Student: Which surface of the target does this binder cover?

Tutor: The target is a DUF1488 domain-containing protein from Burkholderiaceae. The binder, a nanobody, covers an acidic loop and the helix that follows it.

Student: Here is the target: MDASFQISDAQSPTLGDYLSFTITDGAVTVPGRISGTALAVLSPDLDRETAFEANRERIRKAAFEMRRINPGLDMINLGSDNFSS

And the starting nanobody: QVQLVESGGGLVQAGGSLRLSCTASGYTEGIYEMAWYRQAPGKERELVAAISDRLNAAYADSVKGRFTISRDNTKNTVSLQMDSLKPEDTAVYYCNAKQRDPWTGETLNFWGQGTQVTVSS

Predicted starting complex, target first:
């Protein structure tokens, strides 16, 4: 995974069970979201922001894979299925 | 309203171990998450490990398998056992506690003053 692929810090919406972030892929930026359910799979019983921070690399890798498989998407939405083993 | 006191930092050789401790005092009712963060010179503060009042823990990828967070809910003490230390682990380590505001339901964050960990090669 290229060092030019990065994700931003998470942003909490006023309403909704997800966190938002920005994907930078070289010169291109794409919005991303990760559901509260996915964050709970990653780190049960922690605040959403803490779970995001603890799992940044897994989230970055999932975003990269989703963009690789679906290059036409104008937003990347990560759910629990992206992290199931 | 919550005071956090860290201890256990110091100088250690690469490959060595340290154990950090942090105790919360004051009005500690409602502390539901405790964590360790660290900040190296010229870098942003980053999460190291967190643990809930139900003892569910999470770790940054850079420390998984080497660090262990633990918590004593009766004393409101969180500890970080740091094994297989690397020079890259050199940083000021900060204790964090999250408390539920009983009136608003919002999160209150409290931070310790920090303890220096230096890992020599």
């Amino acid at each position: 995974m290229d060092a030019s692929f990065q994700i931003s810090d998470a942003q909490s919406p006023t309403l909704g069970d997800y966190l938002s972030f920005t994907i930078t892929d070289g010169a291109v930026t794409v919005p991303g979201r990760i559901s509260g359910t996915a964050l709970a799979v990653l780190s049960p019983d922690l605040d959403r922001e803490t779970a995001f921070e603890a799992n940044r690399e897994r989230i970055r890798k999932a975003a990269f894979e989703m963009r690789r498989i679906n290059p036409g998407l104008d937003m990347i939405n990560l759910g629990s299925d992206n992290f199931s083993s | 309203q919550v005071q956090l006191v860290e201890s256990g930092g110091g100088l250690v050789q690469a490959g060595g171990s340290l154990r950090l401790s942090c105790t919360a005092s004051g009005y500690t009712e409602g502390i539901y998450e405790m964590a360790w963060y660290r900040q190296a010179p010229g870098k942003e503060r980053e999460l190291v490990a967190a643990i809930s009042d139900r003892l569910n823990a999470a770790y940054a990828d850079s420390v998984k398998g080497r660090f262990t967070i633990s918590r004593d809910n009766t004393k409101n003490t969180v500890s970080l056992q740091m094994d297989s230390l690397k020079p890259e682990d050199t940083a000021v380590y900060y204790c964090n506690a999250k408390q539920r505001d009983p009136w608003t339901g919002e999160t209150l964050n409290f931070w310790g003053q920090g303890t220096q960990v230096t890992v020599s090669s």

How do they meet?

Tutor: Residues are numbered sequentially along each chain, not by an antibody scheme. Binder Ser52, Arg54 and Asn56 in CDR2 surround target Asp45. Binder Tyr32 and Glu33 in CDR1 and Lys98 in CDR3 meet target Asp47, while framework residues rest on the helix. All structures and outcomes here are computed predictions, with nothing measured in a lab. Each variant is compared with the parent sequence, the best design so far.

Student: Tell me whether Ser52→Glu + Asp53→Ser gains or loses affinity.

Tutor: It loses a great deal of predicted affinity. Binder Ser52 hydrogen-bonds to target Asp45, while binder Asp53 has no stable contact. The variant has no reliable placement, perhaps because glutamate brings bulk and negative charge against an aspartate.

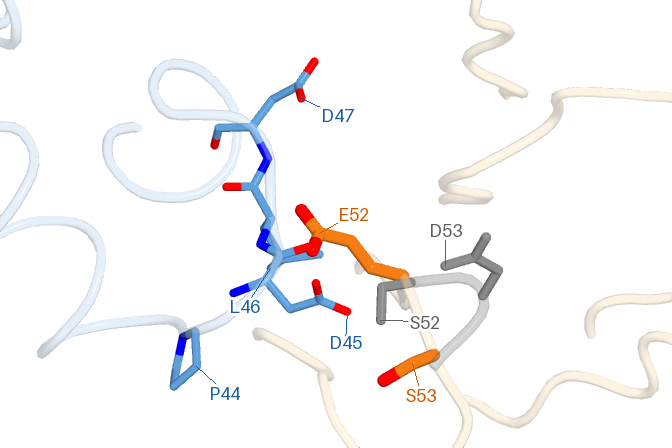
Ser52→Glu + Asp53→Ser overlaid on the parent pose near target Asp45, with old side chains gray, new ones orange and target residues blue. These views use one predicted model apiece and draw its polar contacts as dashes; some don't hold up in repeat predictions, and the text doesn't count them.

Student: Does Ser52→Asn + Asp53→His reduce binding?

Tutor: Yes, predicted binding drops sharply, with no dependable pose. No acid is added this time, so size at position 52 or the loss of binder Asp53 may matter.

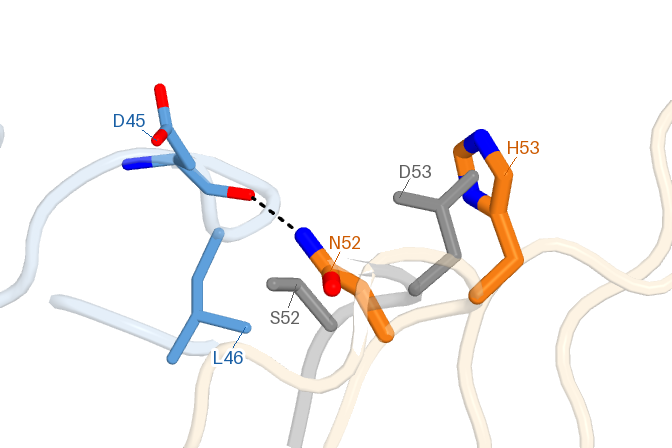
Ser52→Asn + Asp53→His beside target Asp45 and Leu46.

Student: Should I prioritize Glu33→Ile + Arg54→Lys?

Tutor: No, predicted binding falls steeply, and the placement is uncertain. Binder Glu33 lies against target Leu46 and hydrogen-bonds to target Thr50 and the Asp47 backbone. Isoleucine's side chain cannot make those bonds, a likely cost, though the lysine also alters a contact with target Asp45.

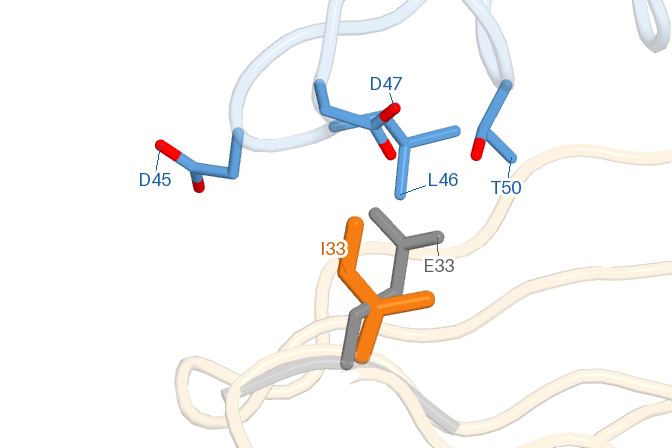
Glu33→Ile near target Leu46, Asp47 and Thr50.

Student: Is binding lower or higher after Glu33→His + Lys98→Gln?

Tutor: Much lower in the prediction, with no settled pose. Besides disturbing Glu33's hydrogen bonds, this removes the charge behind binder Lys98's salt bridge to target Asp47. Either could be responsible.

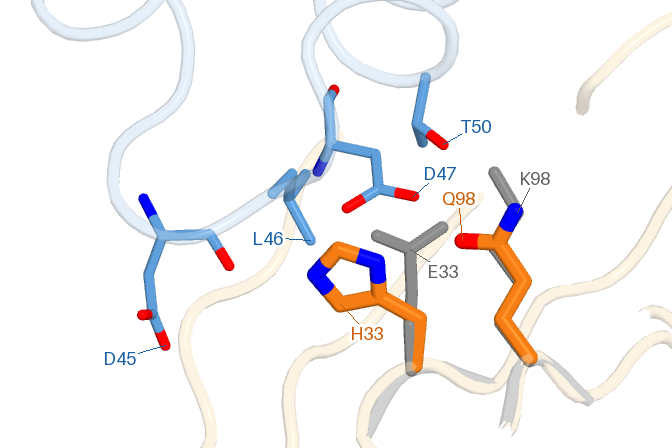
Glu33→His + Lys98→Gln overlaid on the parent pose near target Asp47 and Thr50.

Student: Does Ile51→Val + Tyr59→His strengthen binding?

Tutor: No, predicted binding stays about the same. Before and after, these CDR2 positions only graze target Leu46 and Ala54, respectively, which may explain the tolerance. The starting design remains the parent sequence.

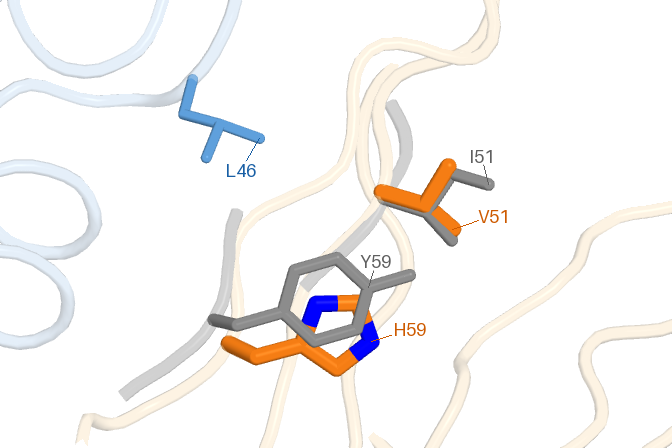
Ile51→Val + Tyr59→His with target Leu46.

Student: Does Asp101→Ser + Asn109→Arg gain or lose affinity?

Tutor: It gains predicted affinity and becomes the parent sequence. Neither original CDR3 residue holds a contact, and of the new pair only Arg109 brushes target Asp47. Removing an acid and adding a base plausibly suits this negative surface.

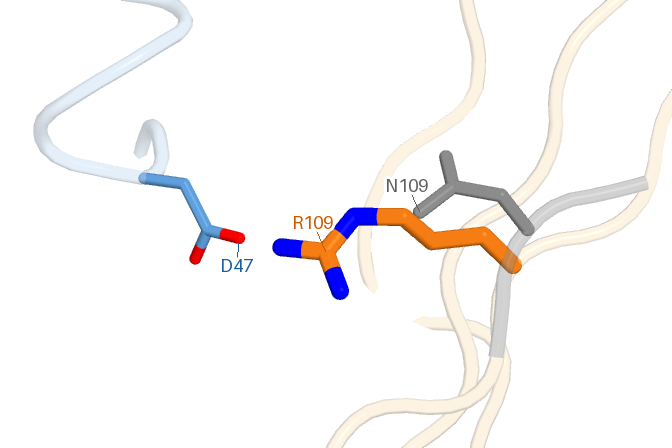
Asn109→Arg near target Asp47.

Student: Does Tyr32→Val + Ser52→Arg reduce binding?

Tutor: Yes, modelled binding falls greatly, leaving no trustworthy pose. Valine cannot reproduce binder Tyr32's hydrogen bond to target Asp47, and arginine may be too large at position 52, despite a charge that complements target Asp45.

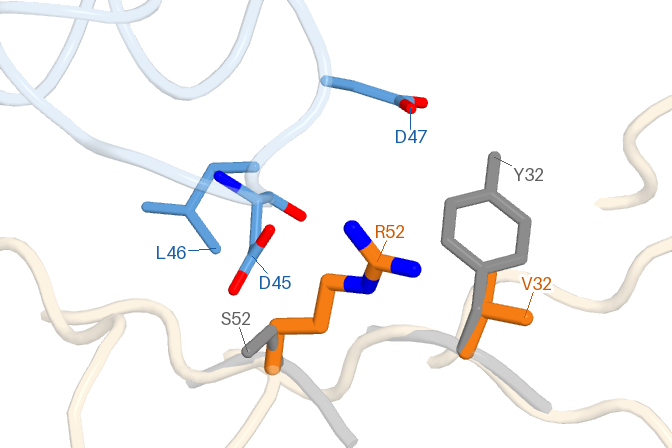
Tyr32→Val + Ser52→Arg overlaid on the parent pose near target Asp45 and Asp47.

Student: Should I prioritize Asn56→Tyr + Gln99→Arg?

Tutor: Yes, predicted binding rises, and both changes carry forward. Binder Tyr56 still rests on target Pro44 and Asp45, without asparagine's hydrogen bond, while binder Ser52 regains a bond to Asp45 that had lapsed. Arg99 in CDR3 makes no lasting contact. The ring's fit against proline or the extra positive charge could be helping.

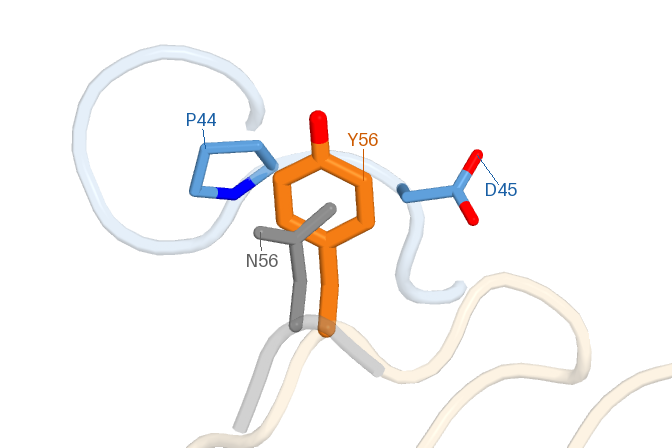
Asn56→Tyr beside target Pro44 and Asp45.

Student: Is binding lower or higher after Tyr32→Trp + Tyr59→Phe?

Tutor: Higher, as predicted, so this becomes the parent sequence. Binder Trp32 lies against target Asp47 without tyrosine's hydrogen bond, and binder Phe59 stays peripheral. The salt bridge to Asp47 passes from binder Lys98 to Arg109, and framework Leu47 and Asp61 pick up contacts with target Thr50 and Glu57. The broader ring may seat the binder better, but its effect is not isolated.

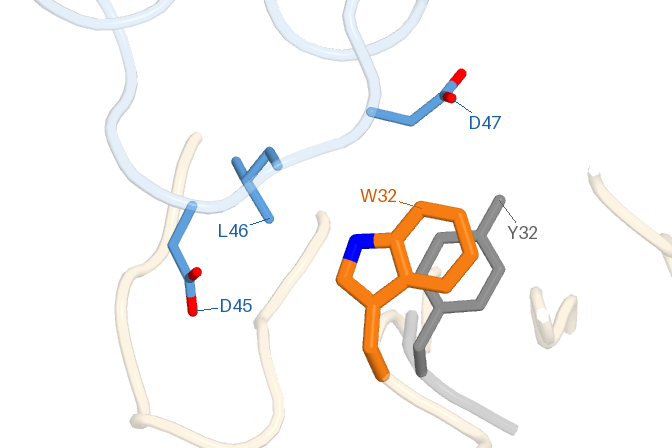
Tyr32→Trp near target Asp45, Leu46 and Asp47.

Student: Does Tyr56→Phe + Ala58→Val strengthen binding?

Tutor: No, predicted binding weakens. The ring, lacking its hydroxyl, shifts from target Asp45 toward Ser43 and Leu46, and binder Val58 presses on target Leu46 and Ala54. Binder Ala50 loses its Leu46 contact and Ser52 its hydrogen bond, so the new packing may displace more useful interactions.

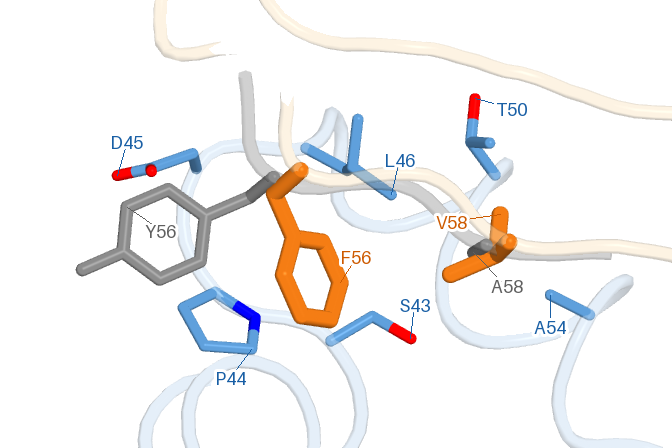
Tyr56→Phe + Ala58→Val near target Ser43, Pro44, Leu46 and Ala54.

Student: Tell me whether Ala50→Leu + Phe59→Ile gains or loses affinity.

Tutor: It loses predicted affinity heavily and cannot be placed with confidence. Binder Ala50 already touches target Leu46, so leucine may overfill that space, though losing the ring at position 59 could contribute.

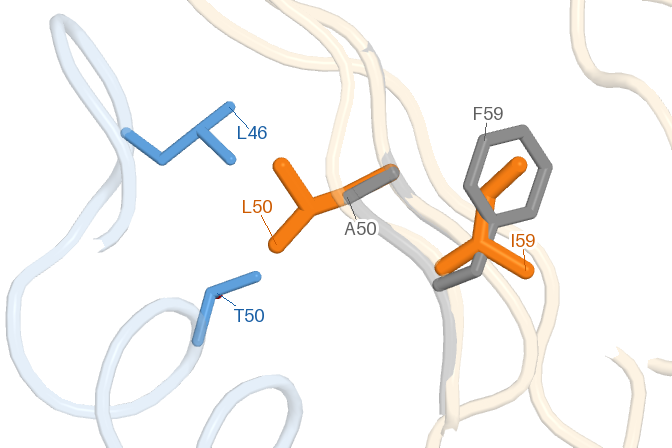
Ala50→Leu + Phe59→Ile overlaid on the parent pose near target Leu46 and Thr50.

Student: Does Ala50→Gly + Ser52→Leu reduce binding?

Tutor: Yes, the predicted loss is large, and no clear pose emerges. Glycine removes the methyl group touching target Leu46, while leucine puts a greasy side chain where serine bonds to target Asp45.

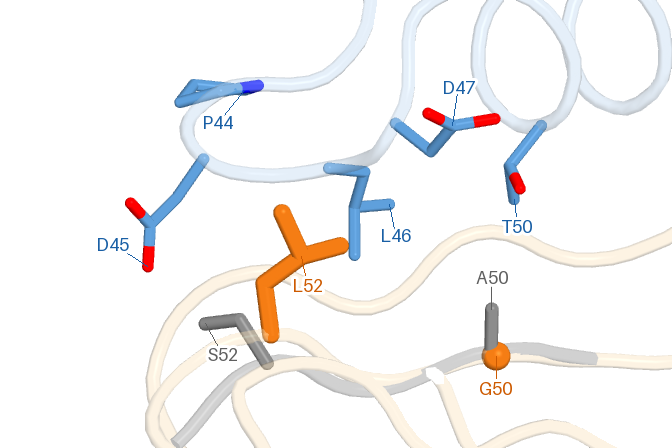
Ala50→Gly + Ser52→Leu overlaid on the parent pose near target Asp45 and Leu46.

Student: Should I prioritize Arg54→Ser + Lys98→Arg?

Tutor: No, expected binding falls. Binder Arg98 adds salt bridges to target Asp47 and Glu49, but around target Asp45, binder position 54 trades a salt bridge for a hydrogen bond, Ser52 loses its bond and Tyr56 slides away. Those losses seem to outweigh the gains.

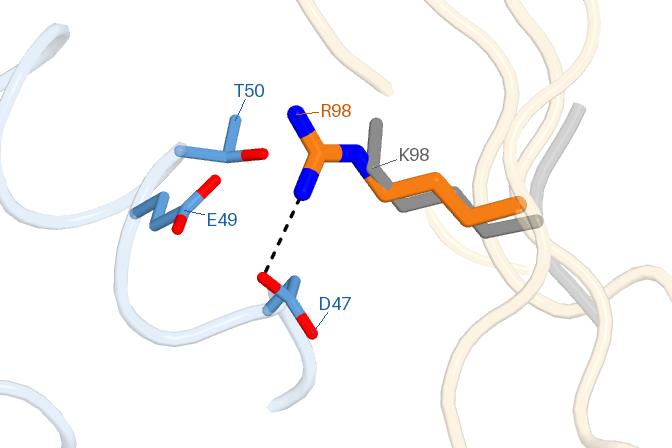
Lys98→Arg near target Asp47, Glu49 and Thr50.

Student: Is binding lower or higher after Tyr56→Ile + Arg109→Phe?

Tutor: Lower, by prediction. Binder Ile56 touches target Asp45 but no longer Pro44, and Phe109 gives up arginine's salt bridges to target Asp47 and Glu49. Both losses could matter.

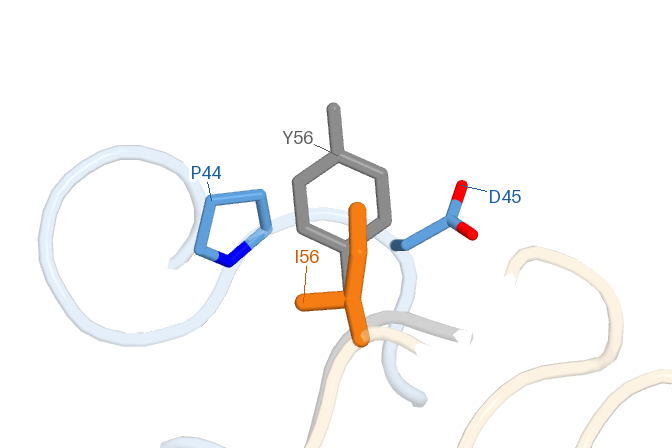
Tyr56→Ile beside target Pro44 and Asp45.

Student: Does Ile51→His + Tyr56→Arg strengthen binding?

Tutor: No, modelled binding gets weaker. Binder position 51 still only skims target Leu46. Binder Arg56 forms a salt bridge to target Asp45, but binder Arg54 loses its own and Ser52 its hydrogen bond, suggesting competition for one carboxylate.

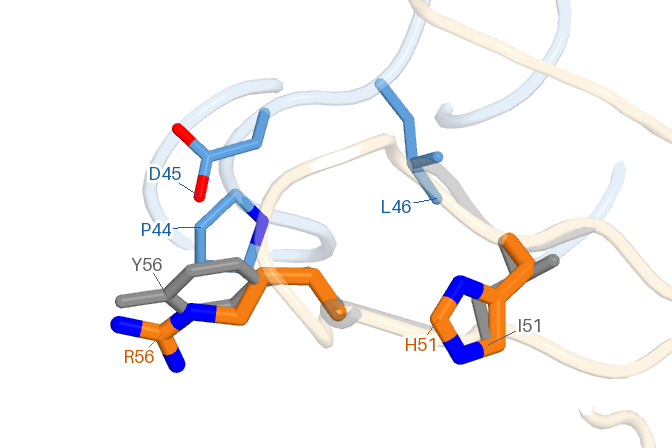
Ile51→His + Tyr56→Arg near target Pro44, Asp45 and Leu46.

Student: Does Ser52→Asn + Arg54→His gain or lose affinity?

Tutor: It loses much predicted affinity. Binder Asn52 bonds to the backbone of target Asp45, His54 loses arginine's contacts, and Tyr56 moves off that aspartate. The cluster around its side chain appears to come apart.

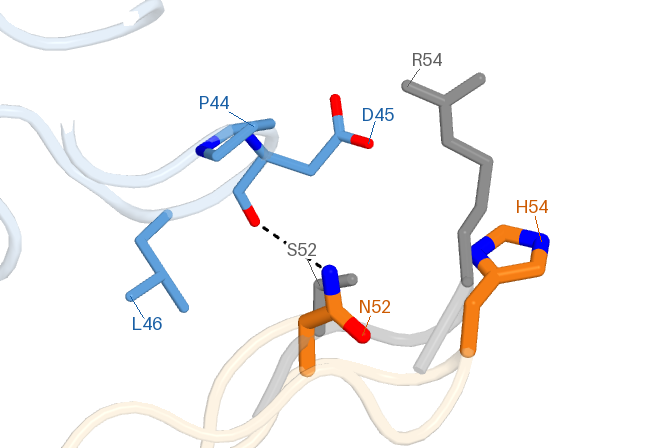
Ser52→Asn + Arg54→His near target Pro44, Asp45 and Leu46.

Student: Does Glu33→Gln + Tyr56→Asn reduce binding?

Tutor: Yes, it reduces predicted binding. Binder Gln33 keeps glutamate's contacts, Asn56 adds a hydrogen bond to target Asp45, and Lys98 regains its bridge to target Asp47. However, binder Ser52 loses its bond to Asp45 and Arg54 its packing there. This mixed exchange does not clearly explain the drop.

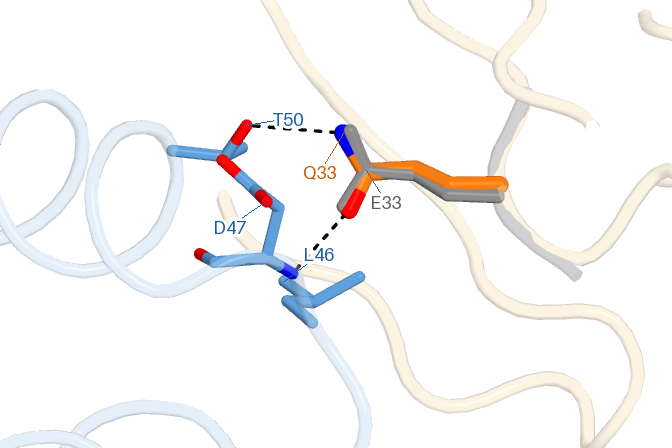
Glu33→Gln near target Leu46, Asp47 and Thr50.

Student: Should I prioritize Ser52→Asp + Tyr56→Asp?

Tutor: No, predicted binding falls sharply, without a credible pose. Two binder residues touching target Asp45 become acids, which probably repel it.

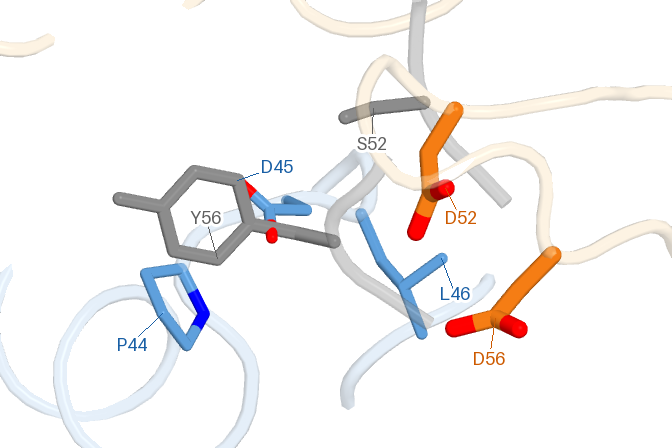
Ser52→Asp + Tyr56→Asp overlaid on the parent pose near target Pro44 and Asp45.

Student: Which design comes out best?

Tutor: The one carrying Tyr32→Trp + Asn56→Tyr + Tyr59→Phe + Gln99→Arg + Asp101→Ser + Asn109→Arg. Its interface is confidently modelled, and it is predicted to bind far better than the start.

Its sequence is: QVQLVESGGGLVQAGGSLRLSCTASGYTEGIWEMAWYRQAPGKERELVAAISDRLYAAFADSVKGRFTISRDNTKNTVSLQMDSLKPEDTAVYYCNAKRRSPWTGETLRFWGQGTQVTVSS

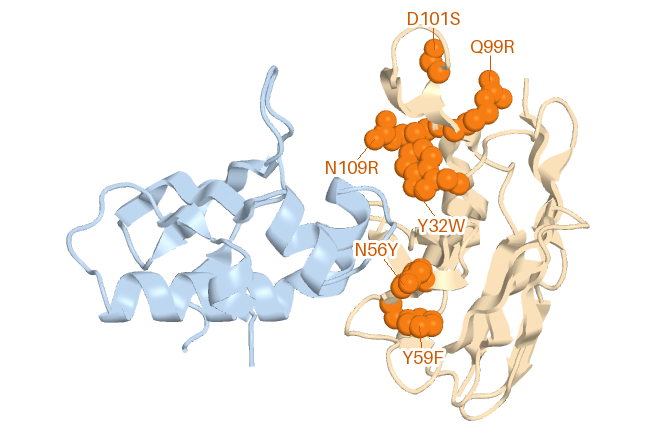
The final complex, with the target pale blue, the binder pale orange and side chains that differ from the start as orange spheres.

Student: So what does this target want from a binder?

Tutor: Changes come in pairs, so single-position preferences are inferences. Around target Asp45, the predictions favor a small hydrogen-bonding serine at binder position 52, arginine at 54, and tyrosine at 56, which also covers target Pro44. Against target Leu46 they favor compact binder Ala50 and a polar residue like Glu33, able to bond to target Thr50 and the Asp47 backbone. They also favor binder Trp32 against target Asp47, and a more positive CDR3 whose Arg109 reaches target Asp47 and Glu49. Framework Leu47 and Asp61 rest on the target helix, though no variant tests them.

The predictions argue against larger residues at binder positions 50 and 52, added acids facing target Asp45, and new contacts, even salt bridges, that come at the expense of the cluster around that aspartate.